The site on this target, an NADP-dependent oxidoreductase domain-containing protein from Boreoeutheria, posed a mixed chemical problem: covering hydrophobic loops while accommodating the basic and polar side chains around them. Nothing was measured in a lab; all structures and outcomes were computed predictions.

Target sequence: MDPRRYVMELNDGNIIPVLGFGTAAPIEVSKHSVLRIESIDAGFRHFDSAIRSKIAEGIVERKDIFYTSKLWCTSHRPELVQQSLEESLRKVQLDYVDLYIIHFPMALKPSKERIPKDENGKVMYDTVDLCATWEAMEKCKDAGLAKSIGVSNFNHKQLEMILNKPGLKYKPVCTR

Starting minibinder, 63 residues: DIFDLFLQVMERVDDDDNEETLVMLERLLDEIEDAIENGDDDNPEHYEYMADQVKDYIEEFRQ

Predicted starting complex, target first:
């Protein structure tokens, strides 16, 4: 990871700015005019609240915001990928995300619960082909719902599986 | 539940990269390795993945 660069070129050719915001900025640390909301789902509550308010009031323009949404483990089935992104977009009142990533490579059974468990308290894993999930991510980019798509917390084997996928249309941006 | 704990710790690593987080990583690794050793893992490949991720973060923290 290289969080100190002022601008990072994503492996799909898009540019991601490196931003810093006061004392609560993430380790990617940037003090530029472009606001990053990559932490909306990761707990930068100060930052998230301020950004949502400024967007609603029209003070901050969309082009000055870099918003990241993360696909949760219960939504890896290809038919759920775009639906999950559309729900996130509706909640934050945006038309697109700058980056949509697969949060973790492990799949869980679809559920309203964040970590579904059976009657014995065991986590309910799902069997989902990550390449099929990635194809659904590619469709989100093609639909204009995400400018860039990527993966997080993938090991080398998992990343190579995507990179060597027959018919790969877009290479994943890797965070972390 | 180890998977639940793993996710909580991974989210904390993203937010707070401090000594308390390192302690949580080390405790989590002990629990994962104990589960593997005792055969108390319902999906060994997932437990090995989690252990490897936690080890990588511990190593990064100590550098």
């Amino acid at each position: 990871m290289d969080p100190r660069r002022y601008v990072m070129e994503l492996n799909d050719g898009n540019i991601i700015p490196v931003l810093g915001f006061g004392t609560a900025a993430p380790i990617e640390v940037s003090k530029h005019s472009v606001l990053r909301i990559e932490s909306i789902d990761a707990g930068f509550r100060h930052f998230d609240s301020a950004i949502r308010s400024k967007i609603a009031e029209g003070i901050v323009e969309r082009k000055d915001i870099f918003y990241t949404s993360k696909l949760w483990c219960t939504s890896h089935r290809p038919e759920l990928v775009q639906q999950s992104l559309e729900e996130s977009l509706r909640k934050v009142q945006l038309d697109y995300v700058d980056l949509y990533i697969i949060h973790f490579p492990m799949a869980l059974k679809p559920s309203k619960e964040r970590i579904p468990k059976d009657e014995n308290g065991k986590v309910m894993y799902d069997t989902v082909d990550l390449c099929a999930t990635w194809e659904a991510m590619e469709k989100c980019k093609d639909a204009g719902l995400a400018k860039s798509i990527g993966v997080s917390n993938f090991n080398h084997k998992q990343l190579e599986m995507i990179l060597n996928k027959p018919g790969l249309k877009y290479k994943p941006v890797c965070t972390r | 539940d180890i998977f639940d704990l793993f996710l909580q710790v991974m989210e904390r690593v993203d937010d707070d990269d401090n000594e308390e987080t390192l302690v949580m990583l080390e405790r989590l690794l002990d629990e994962i390795e104990d589960a593997i050793e005792n055969g108390d893992d319902d999906n060994p490949e997932h437990y090995e993945y989690m252990a490897d991720q936690v080890k990588d973060y511990i190593e990064e923290f100590r550098q």

The binder's first helix laid Phe3, Phe6, Leu7 and Met10 against the hydrophobic loops, while its third helix contributed His46, Tyr49 and Tyr57. Each mutant carried replacements in the binder and was compared with its parent, the best design so far, called the incumbent.

## Mutant 1

Serine in place of Asp1, tyrosine in place of Phe3 and glutamate in place of Asp15 — predicted call: far worse. No reliable pose emerged. Asp1 had paired with target Lys117, and Phe3 had nestled among target Met106, Leu108, Ile115 and Val123, where a hydroxyl may have been unwelcome.

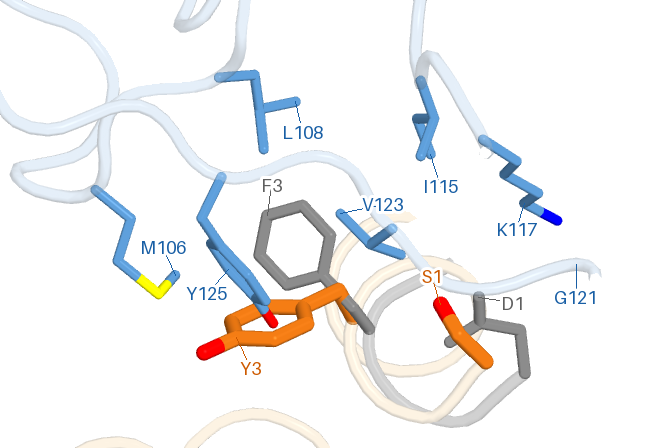
Tyr3 and Ser1 overlaid on the incumbent's pose near target Met106, Leu108 and Lys117, with old side chains gray, new ones orange and target residues blue. Each close-up shows one of several predicted models, with close polar atoms joined by dashes; the text goes by what most predictions agree on, which may be fewer bonds.

## Mutant 2

With phenylalanine in place of Met10 and leucine in place of Gln53, the binder was predicted to hold about as tightly as the incumbent. Phe10 only grazed target Phe104, which methionine had packed against, while Leu53 settled onto target Asn153. Loss and gain may have cancelled.

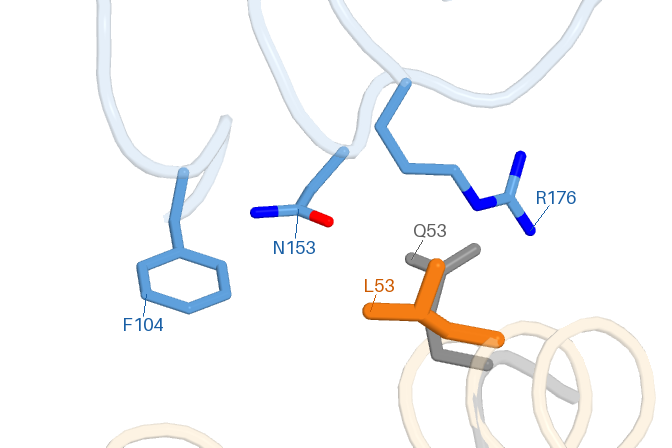
Leucine in place of Gln53, with target Phe104, Asn153 and Arg176.

## Mutant 3

With methionine in place of Phe6 and asparagine in place of His46, predicted affinity sank far below the incumbent's. The complex could not be modelled confidently. Two rings were gone: Phe6 had rested on target Phe104, and His46 on target Met106 and Tyr125.

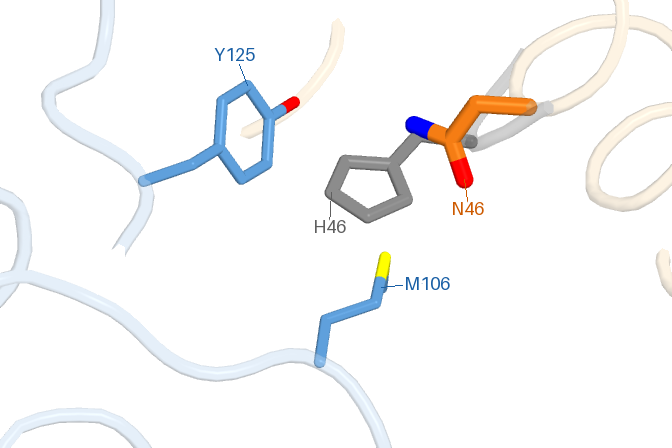
Asn46 overlaid on the incumbent's pose, with target Met106 and Tyr125.

## Mutant 4

Glycine in place of Met10, lysine in place of Glu11 and isoleucine in place of Asp15 — predicted call: far worse. The binder's placement was uncertain. Glycine removed a side chain that covered target Phe104 and may have loosened the helix, while lysine may have repelled target Arg114.

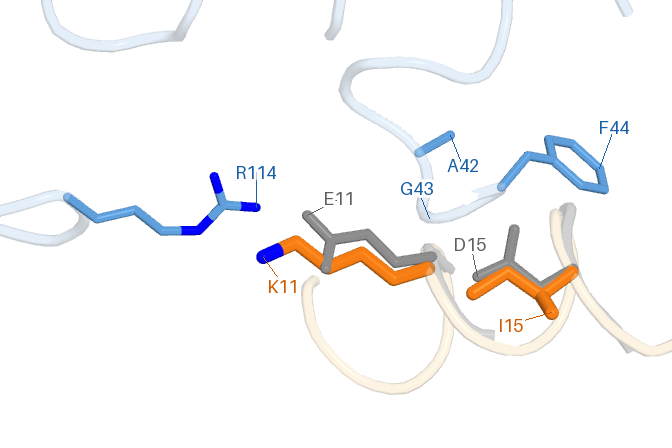
Lys11 and Ile15 overlaid on the incumbent's pose, with target Phe44 and Arg114.

## Mutant 5

Given leucine in place of Met10 and isoleucine in place of Tyr49, the binder was expected to bind less tightly. Leu10 still met target Phe104. Tyr49 had covered target Pro105 and Met106 and hydrogen-bonded to the backbone of target Asn153; the shorter isoleucine lost that bond and most of the packing.

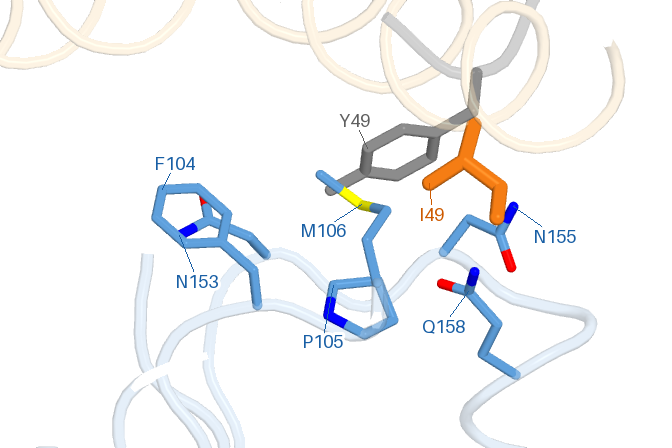
Isoleucine in place of Tyr49, with target Pro105, Met106 and Asn153.

## Mutant 6

The mutant with leucine in place of Phe6 and isoleucine in place of His46 fell far below the incumbent in predicted affinity. It had no dependable pose. Hydrophobicity alone apparently could not substitute for the rings against target Phe104 and Tyr125.

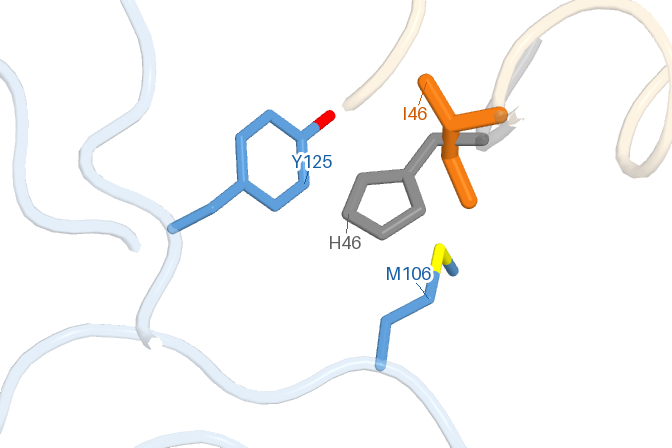
Ile46 overlaid on the incumbent's pose, with target Met106 and Tyr125.

## Mutant 7

Serine in place of Asp1 and alanine in place of Asp15 — predicted call: no real difference. Ser1 gave up the salt bridge to target Lys117, and position 15 had no lasting contact either way. That bridge seemed dispensable, making Tyr3 the likelier culprit in mutant 1.

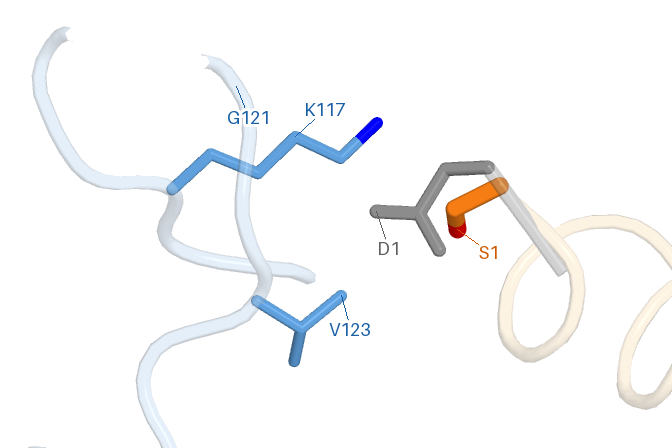
Serine in place of Asp1, with target Lys117 and Val123.

## Mutant 8

With isoleucine in place of Phe6 and phenylalanine in place of His46, binding was predicted to be much weaker. No trustworthy pose was found. Offering target Tyr125 a different ring either failed to offset the loss of Phe6 or did harm itself.

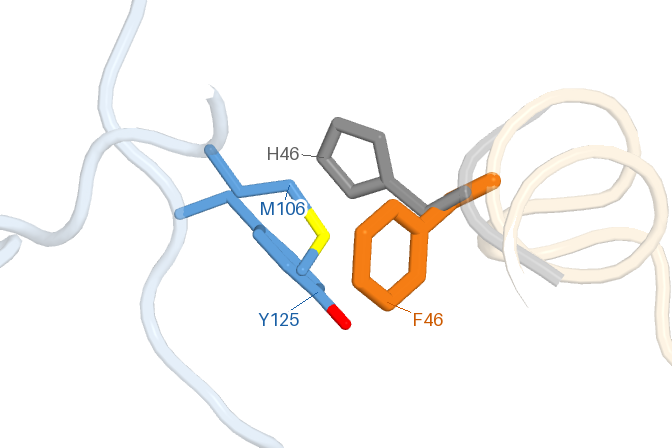
Phe46 overlaid on the incumbent's pose, with target Met106 and Tyr125.

## Mutant 9

With alanine in place of Phe6 and leucine in place of Tyr57, computed affinity dropped far below the incumbent's. The pose was unresolved. Alanine offered target Phe104 little surface, and leucine could not reproduce tyrosine's hydrogen bond to target Arg176.

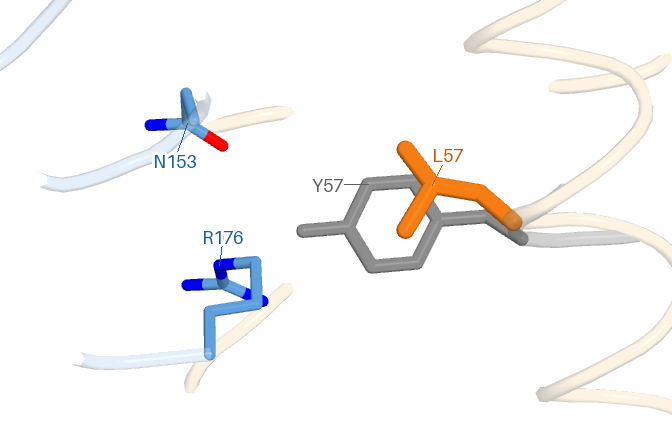
Leu57 overlaid on the incumbent's pose, with target Asn153 and Arg176.

## Mutant 10

Tryptophan in place of Asp14 and lysine in place of His46 — predicted call: worse. Position 14 exchanged a salt bridge with target Arg176 for packing against target Glu38, Ile40 and Lys70. Lys46 hydrogen-bonded to target Tyr125 but lacked histidine's packing. The binder shifted, perhaps to accommodate the bulky indole.

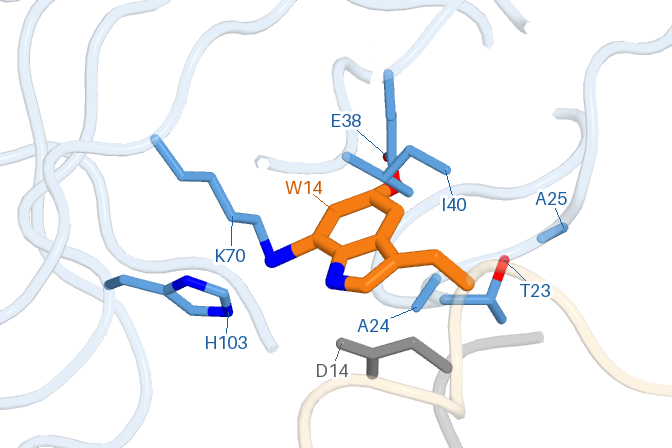
Tryptophan in place of Asp14, with target Glu38, Ile40 and Lys70.

## Mutant 11

Given histidine in place of Glu11 and phenylalanine in place of Tyr49, the binder was expected to hold less tightly. Its contacts could not be assigned reliably. Glu11 had only brushed target Arg114, so losing the tyrosine hydroxyl that bonded to target Asn153 seemed the likelier cause.

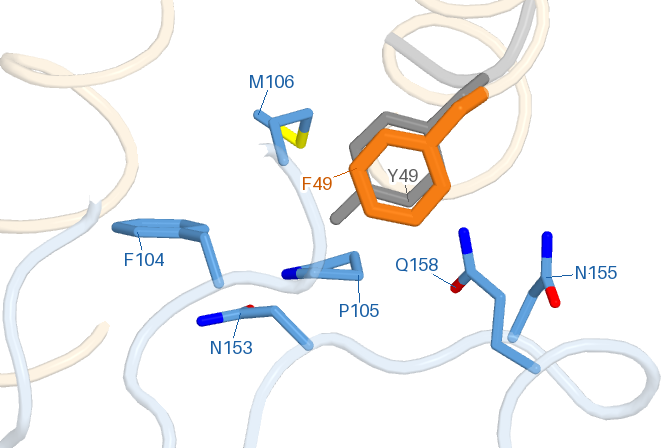
Phenylalanine in place of Tyr49, with target Pro105, Met106 and Asn153.

## Mutant 12

With isoleucine in place of Leu7 and arginine in place of Tyr57, predicted affinity rose far above the incumbent's, and both replacements were kept. Ile7 still contacted target Trp72 and Phe104 but no longer Ile115. Arg57 lay against target Arg176, trading a hydrogen bond for a nearby like charge, so the local contacts did not explain the gain. Elsewhere, binder Phe3 reached target Tyr125 and binder Glu11 reached target His103.

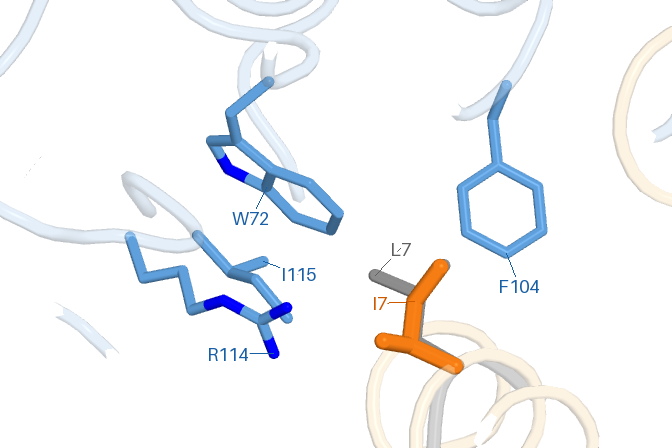
Isoleucine in place of Leu7, with target Trp72, Phe104 and Ile115.

## Mutant 13

Glutamate in place of Asp4, valine in place of Ile7 and proline in place of His46 — predicted call: worse. All three kept their partners, but binder Phe3 lost target Val123 and Tyr125, and binder Asn43 also left that tyrosine. Proline may have distorted the third helix.

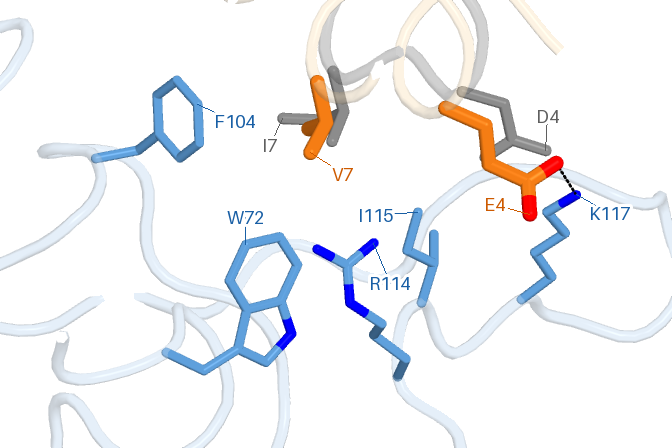
The Val7 and Glu4 replacements, with target Trp72, Phe104 and Lys117.

## Mutant 14

With leucine in place of Phe3, alanine in place of Asp15 and glutamate in place of Asp52, the binder was predicted to bind more tightly and became the incumbent. Leu3 retained target Leu108, Val123 and Tyr125, giving up Met106 and Ile115, the latter now met by binder Ile7. Ala15 removed a negative charge near target Glu38, and the longer Glu52 reached target Asn155 for a new hydrogen bond. Any of these could have helped.

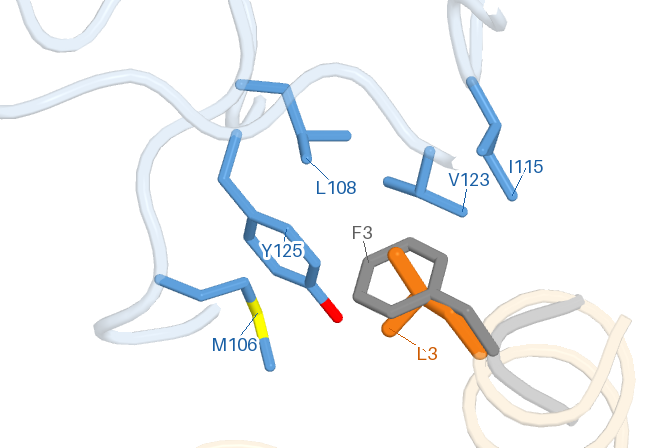
Leucine in place of Phe3, with target Leu108, Val123 and Tyr125.

## Mutant 15

With methionine in place of Leu3, glutamate in place of Asp4 and methionine in place of Glu52, modelled affinity sank below the incumbent's. Met3 exchanged target Tyr125 for Met106, and Glu4 preserved aspartate's contacts. Met52 lost the hydrogen bond and packing with target Asn155, a plausible cost.

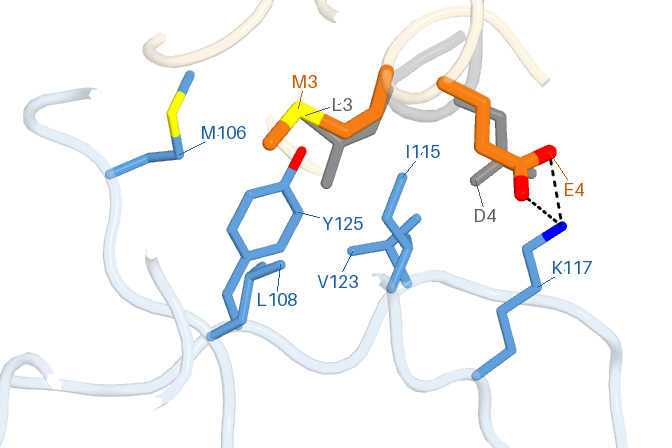
The Met3 and Glu4 replacements, with target Met106, Lys117 and Tyr125.

## Mutant 16

Phenylalanine in place of both Tyr49 and Glu52 — predicted call: far worse. Both rings maintained the packing, but the hydrogen bonds from these positions to target Asn153 and Asn155 vanished. A new bond from binder Gln53 to the backbone of target Asn153 apparently did not compensate.

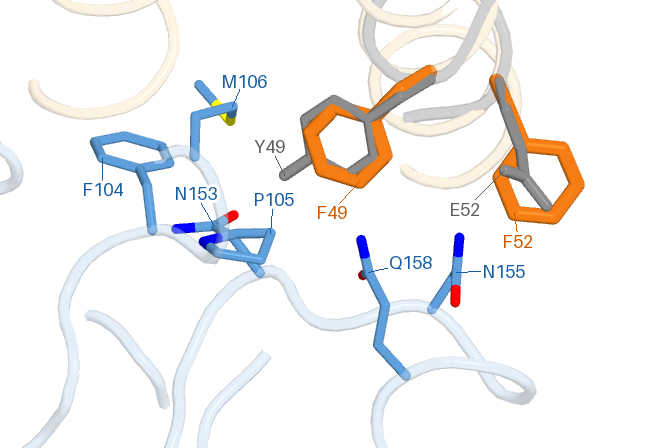
The Phe49 and Phe52 replacements, with target Pro105, Asn153 and Asn155.

## Mutant 17

Given tryptophan in place of Ile7 and leucine in place of Glu60, the binder was expected to bind far less tightly. Trp7 stayed on target Trp72 and Phe104 but met Arg114 instead of Ile115, perhaps being too large. Leu60 forfeited a salt bridge to target Arg176.

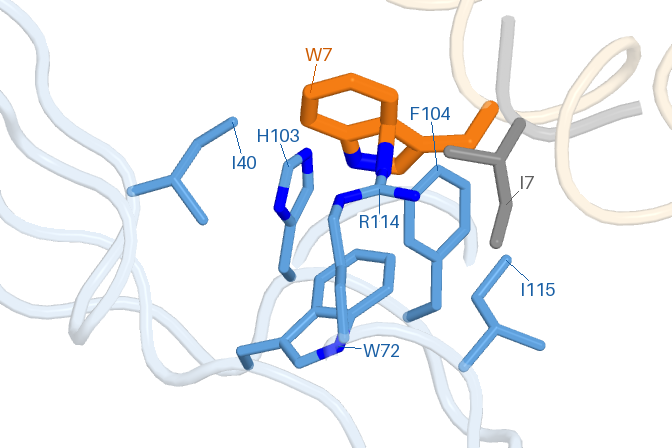
Tryptophan in place of Ile7, with target Trp72, Phe104 and Arg114.

## Mutant 18

With glutamate in place of Asp14 and isoleucine in place of Gln53, predicted affinity rose above the incumbent's, and both were kept. Asp14 had by then only skimmed target Arg176; one methylene longer, Glu14 formed a salt bridge with target Lys70 and a hydrogen bond with target His103. Ile53 packed against target Asn155, which glutamine had scarcely reached.

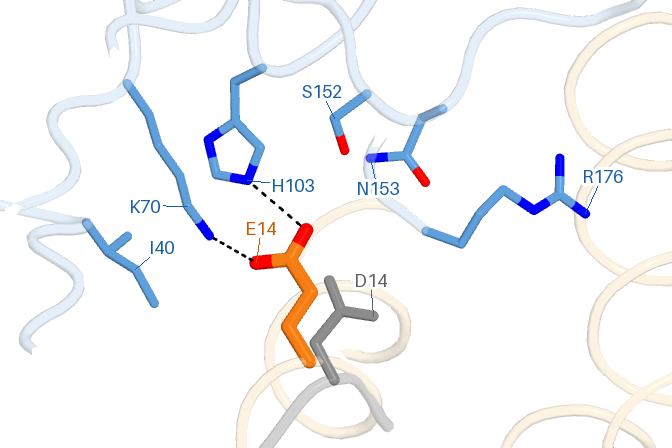
Glutamate in place of Asp14, with target Lys70, His103 and Arg176.

## What the predictions favored

Mutant 18 was the best design overall, predicted to be far better than the start: DILDLFIQVMERVEADDNEETLVMLERLLDEIEDAIENGDDDNPEHYEYMAEIVKDRIEEFRQ

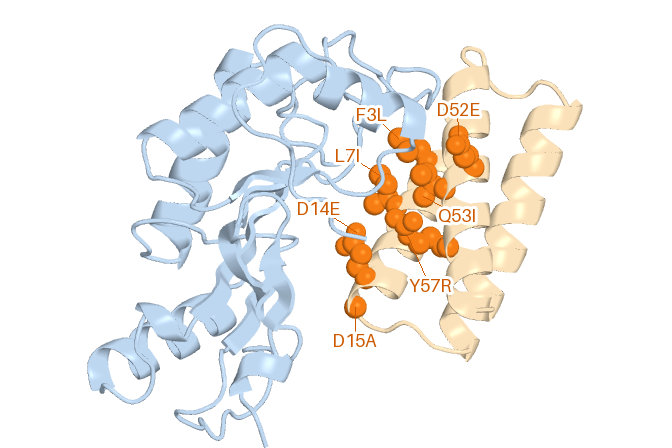
The final complex, with the target pale blue, the binder pale orange and side chains differing from the start as orange spheres.

The predictions favored a hydrophobic stripe on the binder's first helix: medium aliphatic side chains at 3 and 7, with Phe6 and Met10 against target Phe104. Acids flanked it, with binder Asp4, Glu11 and Glu14 pairing with target Lys117, Arg114 and Lys70, respectively.

On the third helix, they favored His46 against target Tyr125, Tyr49 bonded to the backbone of target Asn153, Glu52 and Ile53 at target Asn155, and Glu60 opposite target Arg176. Binder Arg57, despite its charge, ended up against that arginine and hydrogen-bonded to target Asn153.

Because replacements always came in groups, individual preferences remained inferences. The changes to avoid appeared to be replacing Phe6 or His46, removing the hydrogen-bonding groups at 49 and 52, and introducing tyrosine at 3, tryptophan at 7 or glycine at 10.